Mutating a minibinder against a mannose-specific PTS EIIAB component

The surface this binder covers is built around one helix of the PTS system mannose-specific EIIAB component from Mucispirillum. The helix presents isoleucines and a tyrosine among serines and a glutamine, with a strand on one side and arginines nearby. The binder is a helical miniprotein of 77 residues.

The target sequence, which may be one domain of the protein: MKHIIYRVDDRFIHGQVLEGWVNYLHIKDIMIVNDIIANDSIRASIYQSTLPSGSKFSVYTVNDFCEKKPYLKNKKKFTLILLGSVDDLLKIKETFSSNIYFNIGCVADITHEVCINDSVFLSLNDFQKLQILSENYDIYFHKVPWEKPVIFSNHKRA

The starting binder: FIDIREMSIKEALELFREALRRYDDEDLLDLFARAVVKRFRSEMSRDELFDYLREEEKKNPYDRRIFRRLLRVLRRQ

Co-folded model of the target and the binder:
């Protein structure tokens, strides 16, 4: 598994993230990219309190994340970057590269137009956006790393 | 932002009061209540904390919801 993980999760930090990703992969560097949470120090403090001792936790606005690219400082360690929606993921598309593991972990769109698995329910619009993204990147749908993923991989022929 | 585990008990309680006013997300509030209880437990035993929270509930009737939530978390331990 690649060391830079972009995970879409509309709950950000919860049991699947803590036990499945942070603990299982020994992730020491956790980031949230979200303009609302970046300006909400109370919510950020709550999330920090749930993480293991010695974890590095940061919250960025979209613009700051794209400008600073903070995940580039240590390529040998796992870095988990959490985003709240498919649209928020696409806002940081200038940072996309082949070194990123794209995970859609937990999304419960109210429309429930497309069901990918038991934790990912998309609008048709978000589904189409991920299909387009899959033309250049592999997209993995699973809650936790040890579950068999549903994979979108529609790369154009070279 | 500040690590709740490093706050004083008074500061953690004040922050939790603000969170209850500000947020309607019960999962987030439960995560926070558990963090606050854990912070208190680093300085006092379960029985000491139980008595403290009950006395604070009596002293502060307008903040009863705060103390009831913390007591509920403590009882589950």
């Amino acid at each position: 598994m690649k060391h830079i993980i972009y995970r879409v999760d509309d709950r950000f930090i919860h049991g699947q993230v803590l036990e499945g990703w942070v603990n299982y992969l020994h992730i020491k560097d956790i980031m949230i990219v979200n303009d609302i949470i970046a300006n909400d120090s109370i919510r950020a403090s709550i999330y920090q309190s749930t993480l293991p001792s010695g974890s590095k936790f940061s919250v960025y606005t979209v613009n700051d994340f794209c400008e600073k690219k903070p995940y580039l400082k240590n390529k040998k360690k796992f870095t988990l970057i959490l985003l709240g929606s498919v649209d928020d993921l696409l806002k940081i598309k200038e940072t996309f590269s082949s070194n990123i593991y794209f995970n859609i972990g937990c999304v419960a769109d109210i429309t429930h137009e497309v069901c990918i698995n038991d934790s990912v329910f998309l609008s048709l619009n978000d589904f189409q956006k991920l299909q387009i993204l899959s033309e250049n990147y592999d997209i993995y749908f699973h809650k936790v790393p040890w579950e068999k993923p549903v994979i979108f991989s529609n790369h154009k022929r070279a | 932002f500040i690590d709740i585990r490093e706050m004083s008990i008074k500061e953690a309680l004040e922050l939790f009061r603000e969170a209850l006013r500000r947020y309607d997300d019960e999962d987030l509030l439960d995560l926070f209540a558990r963090a606050v209880v854990k912070r208190f437990r680093s300085e006092m035993s379960r029985d000491e904390l139980f008595d403290y929270l009950r006395e604070e509930e009596k002293k502060n009737p307008y903040d009863r919801r705060i103390f009831r939530r913390l007591l509920r978390v403590l009882r589950r331990q």

At the start, the binder's N-terminal loop runs along target S45, Q48 and S49. Its first helix lies against target I42, its second covers target I46, and its D25 and D27 pair with target R43 and R11, respectively. All structures and binding outcomes here are computed, not measured.

Each design is compared with the parent sequence, meaning the best one so far. Mutations are always in the binder, and target residues are labelled as such.

The first design combines D3→I, R22→Y and F32→H. D3 makes a backbone hydrogen bond to target Q48, R22 rests on target I42, and F32 covers target I46. The result is far less likely to bind, by the model, and has no reliable placement. A polar histidine may suit the isoleucine poorly, but the mutations cannot be separated.

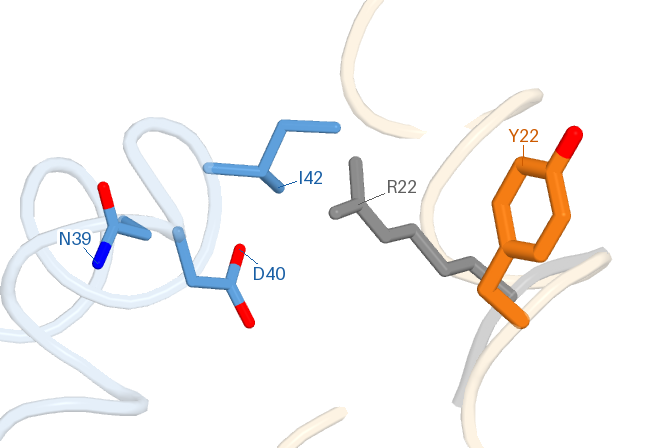
R22→Y laid onto the parent's pose near target N39, D40 and I42, with the old side chain gray, the new one orange and target residues blue. Throughout, dashed lines are the polar contacts of just the one model drawn; some don't hold up in repeat predictions, and the text doesn't count them.

Next come F1→Y and L28→D. F1 lies between the target helix and strand residues F57 and V59, while L28, in the second helix, touches target R43, I46 and Y47. The pair is computed to be strongly unfavorable, leaving the binding mode uncertain. Burying a carboxylate against hydrophobic side chains is a plausible cause.

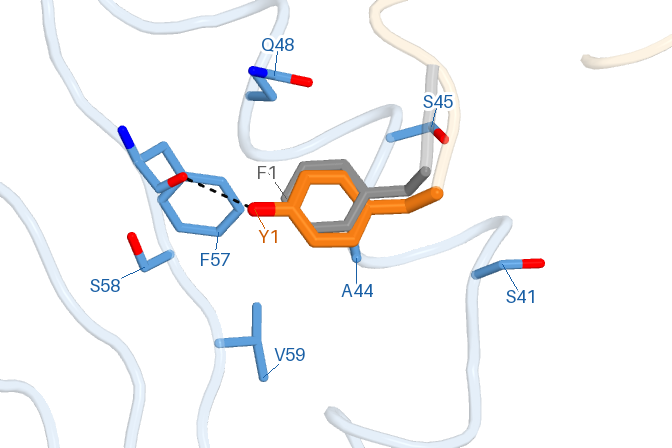
F1→Y among target A44, S45, Q48, F57 and V59.

Another design carries D3→S, Y23→H and A35→N. D3 contacts target Q48 and A35 grazes target S49. Y23, in the loop after the first helix, hydrogen bonds to target D40 and the backbone of target R43. This is expected to be a much weaker binder. No dependable pose emerges, so it is only a guess that the shorter histidine cannot reach tyrosine's partners.

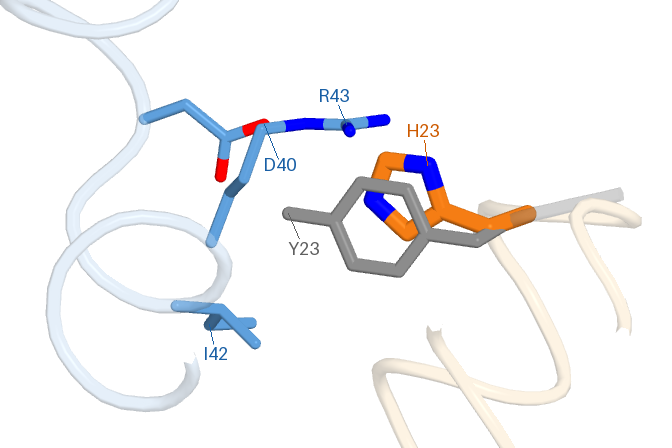
Y23→H laid onto the parent's pose beside target D40, I42 and R43.

L28→M and F32→H change second-helix residues that both cover target I46. Together they are predicted to destabilize the complex, and the binder cannot be placed with confidence. Methionine stays hydrophobic, which makes the histidine the likelier problem.

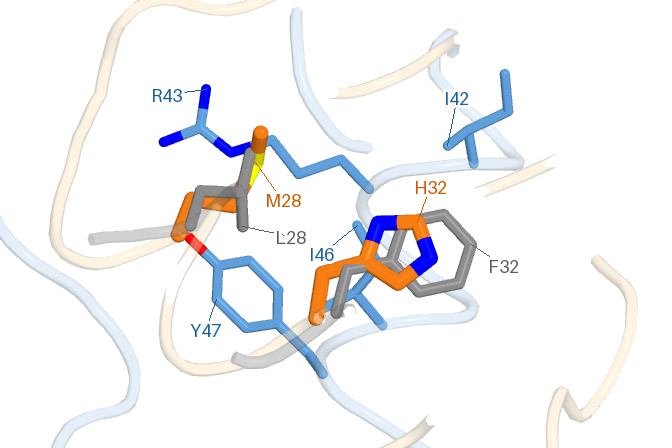
L28→M and F32→H with target I42, R43, I46 and Y47.

L15→R, D25→N and L28→W alter, in turn, a contact with target I42, the salt bridge to target R43 and the packing around target I46 and Y47. By the model, binding becomes much less likely. There is no trustworthy pose to inspect, but lost charge pairing, a new charge beside isoleucine and tryptophan's bulk could each contribute.

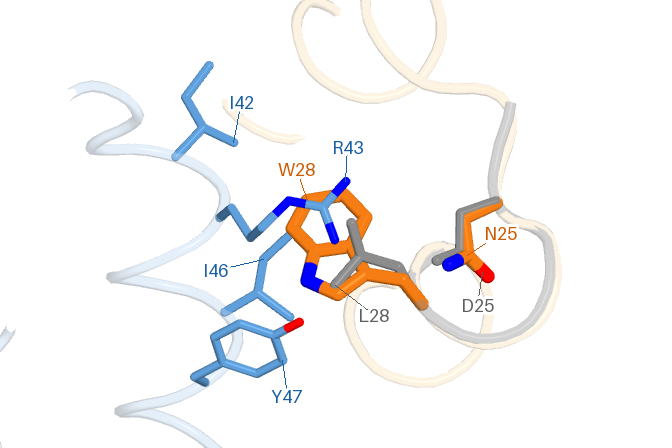
L28→W and D25→N laid onto the parent's pose near target R43, I46 and Y47.

F1→Y is now paired with R22→S, changing the ring beside the target strand and the arginine on target I42. Predicted binding is essentially unchanged, and the parent sequence stays. Y1 keeps much of the packing and hydrogen bonds to the backbone of target V59, while S22 makes no lasting contact. Tyrosine thus seems tolerated, which points to L28→D as the trouble in the earlier pairing.

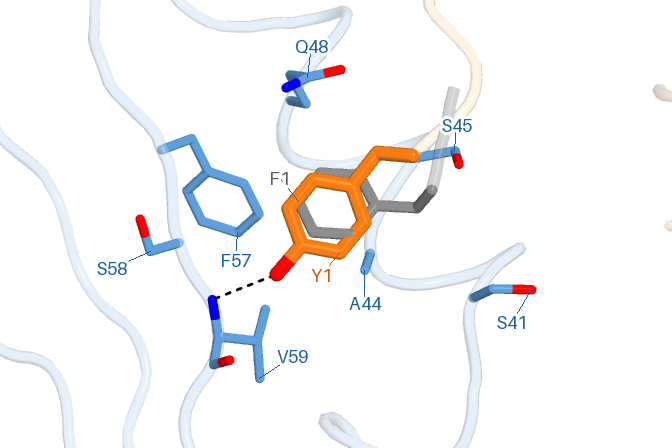
F1→Y with target A44, Q48, F57, S58 and V59.

R5→K and D27→E both preserve charge. R5 hydrogen bonds to the backbone of target L51, and D27 pairs with target R11. The combination is computed to be favorable and becomes the parent sequence. K5 and E27 keep the same partners, and E18 slips off target I42, so the contacts do not explain the gain. Possibly the longer glutamate reaches the arginine more comfortably.

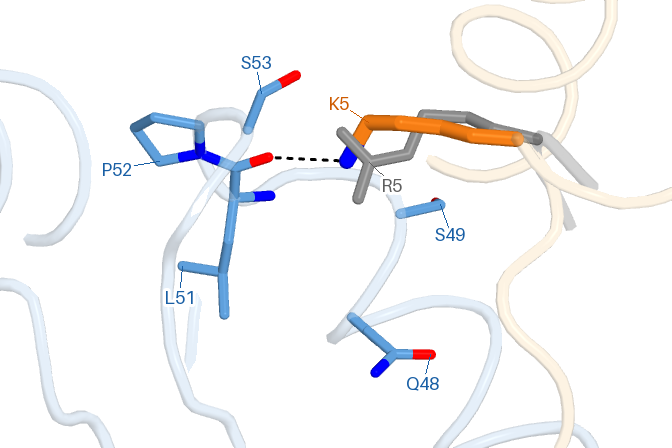
R5→K near target Q48, S49, L51, P52 and S53.

F1→H and E18→D replace the ring lying against target A44, Q48 and F57 and a first-helix residue that only brushes target I42. A weaker binder is expected. H1 stays in the site and hydrogen bonds to target Q48, but D18 has no stable partner and K5 loses its bond to target L51. The site may value a hydrophobic ring more than an added hydrogen bond.

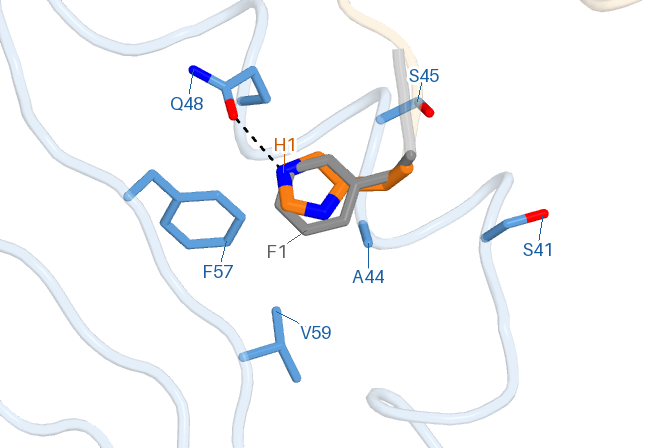
F1→H among target A44, S45, Q48 and F57.

I2→A and K5→Q both fall in the N-terminal loop, where the I2 backbone bonds to target S45 and K5 bonds to the backbone of target L51. They are predicted to stabilize the complex and are carried forward. A2 keeps the backbone bond, which needs no large side chain. Q5 makes no persistent contact, and E18 returns to target I42. These contacts offer no clear reason for the improvement.

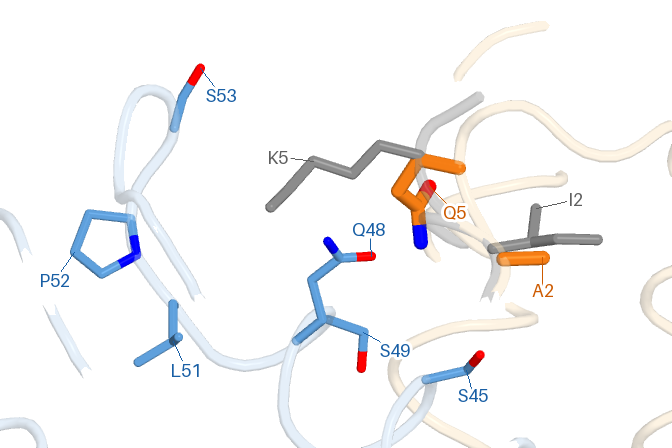
I2→A and K5→Q alongside target S45, Q48, S49 and L51.

A2→L, Y23→K and F32→I involve the backbone link to target S45, the tyrosine bonded to target D40 and R43, and the ring on target I46. This design is less likely to bind, by the model. The binder shifts, with L2 and I32 keeping their partners while K23 disengages. Losing the tyrosine's interactions seems the simplest explanation, though it is not tested alone.

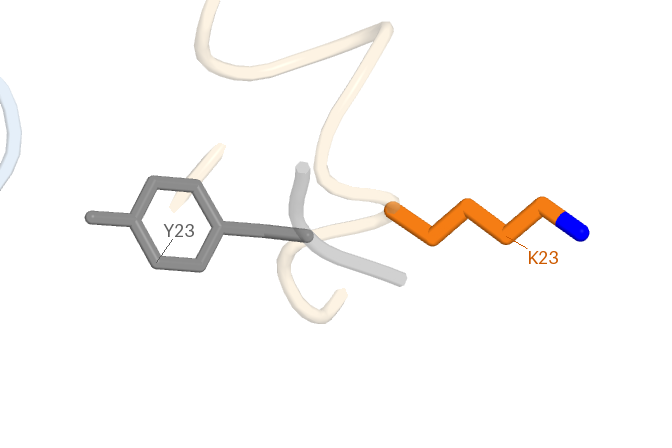
Y23→K, with the parent binder laid onto the new pose.

The next design has I4→V, Q5→K and L28→M. In the parent sequence, I4 touches target S45, Q5 has no regular partner, and L28 meets target R43, I46 and Y47. It is expected to be a stronger binder, and all three mutations are kept. V4 lies against target S49 and makes a backbone hydrogen bond to it, K5 bonds to the backbone of target Q48, S49 and L51, and M28 covers target I46 and Y47. A19 and Y23 also close in on target I46. Lysine's positive tip should suit the carbonyls exposed where the target helix ends, and flexible methionine may ease the packing, but the credit is shared.

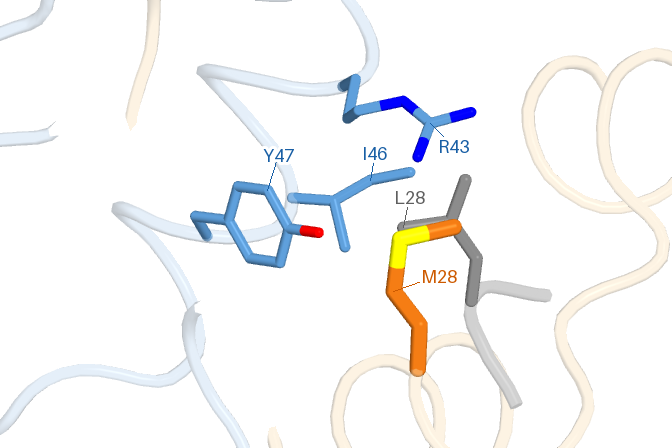
L28→M against target R43, I46 and Y47.

D3→I and E27→W replace two acids. D3 hydrogen bonds to target Q48, and E27 pairs with target R11 while touching target H14. The change is computed to be highly unfavorable. I3 still touches target Q48 and W27 target H14, but their polar interactions vanish, and V4 and K5 lose hydrogen bonds too. Nonpolar contact apparently does not make up for them.

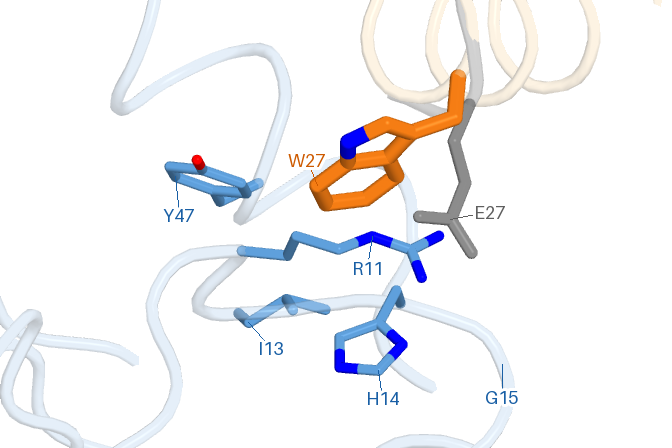
E27→W near target R11, I13, H14, G15 and Y47.

Y23→F removes the hydroxyl from the residue bonded to target D40 and R43, and F32→N replaces the ring on target I46 and S49. The pair is predicted to destabilize the complex greatly. F23 lies against target R43, I46 and Y47 without hydrogen bonds, N32 bonds to target S49 but leaves target I46, and the N-terminal loop loosens. Either the missing hydroxyl or the missing ring could be responsible.

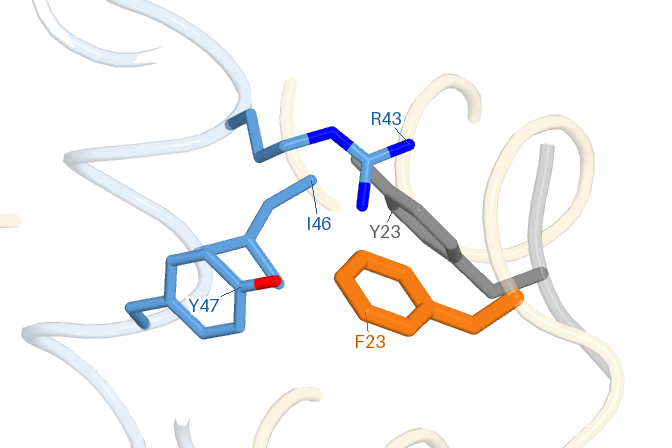
Y23→F by target R43, I46 and Y47, with the parent binder laid onto the new pose.

L15→F changes a first-helix contact with target I42, and D47→E a third-helix residue with no steady contact. The model finds this design about as likely to bind as the parent sequence, which is retained. F15 lies on target S45 and I46, while E18 leaves target I42. It looks like an even exchange of packing.

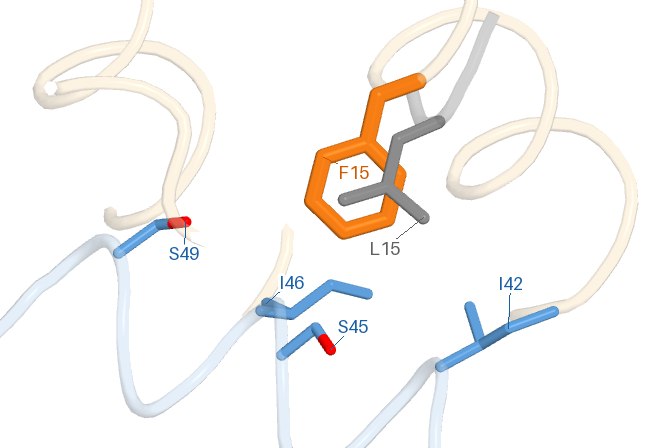
L15→F beside target I42, S45, I46 and S49.

V4→P and F32→S act on the residue whose backbone bonds to target S49 and on the ring over target I46 and S49. A far weaker binder is expected. P4 loses contact, K5 gives up its bonds to target S49 and L51, and S32 touches only target I46. Proline has no amide hydrogen and restricts the loop, while serine covers little surface, so both may do harm.

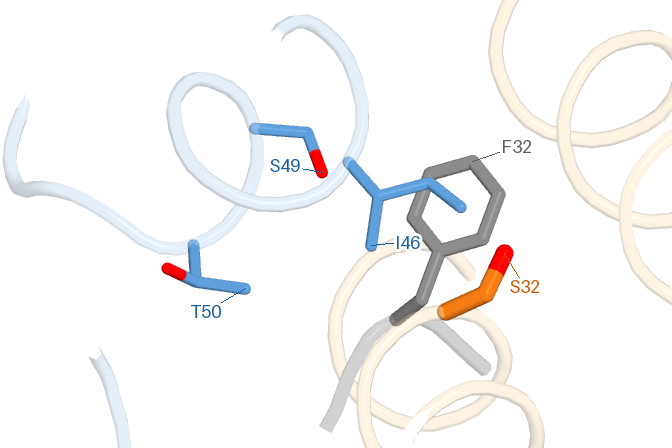
F32→S with target I46, S49 and T50.

A19→M enlarges a first-helix residue on target I46, and E27→L replaces the partner of target R11. This is computed to be very unfavorable. M19 stays on target I46, but L27 sits by target G15 and E19, and Y23 loses its bond to target D40. The missing salt bridge is a likely cause, although methionine may also crowd the tyrosine.

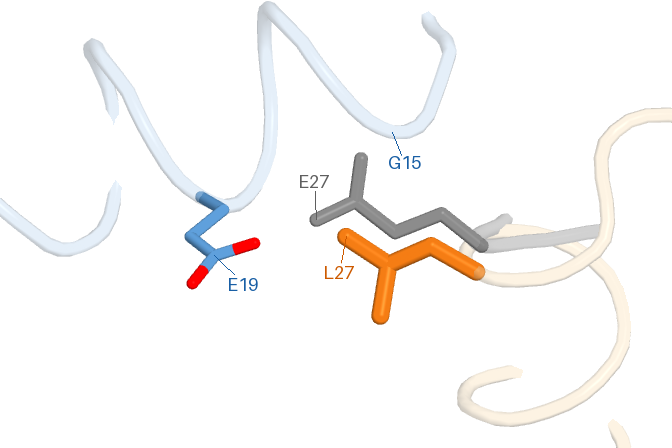
E27→L near target G15 and E19, with the parent binder laid onto the new pose.

E18→L, Y23→F and E27→K change residues that contact target I42, D40 and R11, respectively. By the model, the design is much less likely to bind. L18 remains on target I42, F23 packs without hydrogen bonding, and K5 loses its bonds to the target backbone. K27 pairs with target E19 and D25 with target R11, but these new salt bridges seem unable to replace the parent's arrangement.

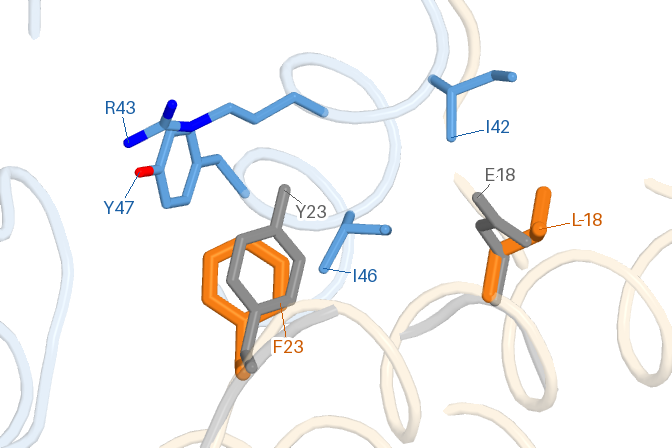
Y23→F and E18→L by target I42, R43, I46 and Y47, with the parent binder laid onto the new pose.

F1→L, A2→L and F32→I put branched aliphatic side chains at the ring site by target F57 and V59, the backbone link to target S45, and the ring site over target I46 and S49. They are predicted to destabilize the complex severely. L1 reaches only target A44 and F57, I32 only target I46, and L2 keeps the backbone bond. The smaller side chains at positions 1 and 32 probably cannot span what the rings cover.

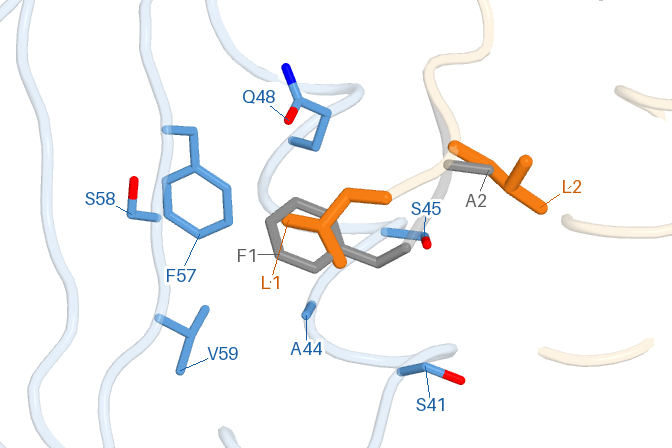
F1→L and A2→L among target A44, S45, Q48, F57 and V59.

The best design overall is the one made by I4→V, Q5→K and L28→M. Relative to the start it carries I2→A, I4→V, R5→K, D27→E and L28→M. It is expected to be a much stronger binder than the starting sequence, and its interface is predicted with confidence.

Its sequence: FADVKEMSIKEALELFREALRRYDDEEMLDLFARAVVKRFRSEMSRDELFDYLREEEKKNPYDRRIFRRLLRVLRRQ

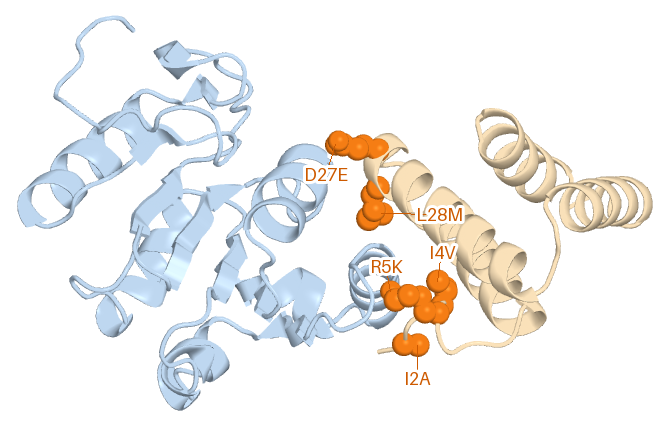
The whole final complex, with the target pale blue, the binder pale orange and side chains that differ from the start as orange spheres.

Because every design changes several residues, the preferences at single positions are inferences. In the binder's N-terminal loop, the predictions favor phenylalanine at position 1 between the target helix and strand, with tyrosine apparently tolerated. They also favor alanine and valine at 2 and 4, making backbone bonds to target S45 and S49, aspartate at 3 for target Q48, and lysine at 5 for the end of the target helix. Over the hydrophobic center at target I42, I46 and Y47, they favor methionine or leucine at 28, phenylalanine at 32, and tyrosine at 23, which also bonds to target D40. Position 27 does best as a glutamate facing target R11, while positions 15 and 22 look more forgiving.

The predictions argue against histidine or leucine at 1, proline at 4, aspartate or tryptophan at 28, removing the acids at 3 and 27, and replacing Y23 or F32. Overall they favor modest changes in side-chain shape that keep the target helix covered and preserve the hydrogen bonds and salt bridge around it.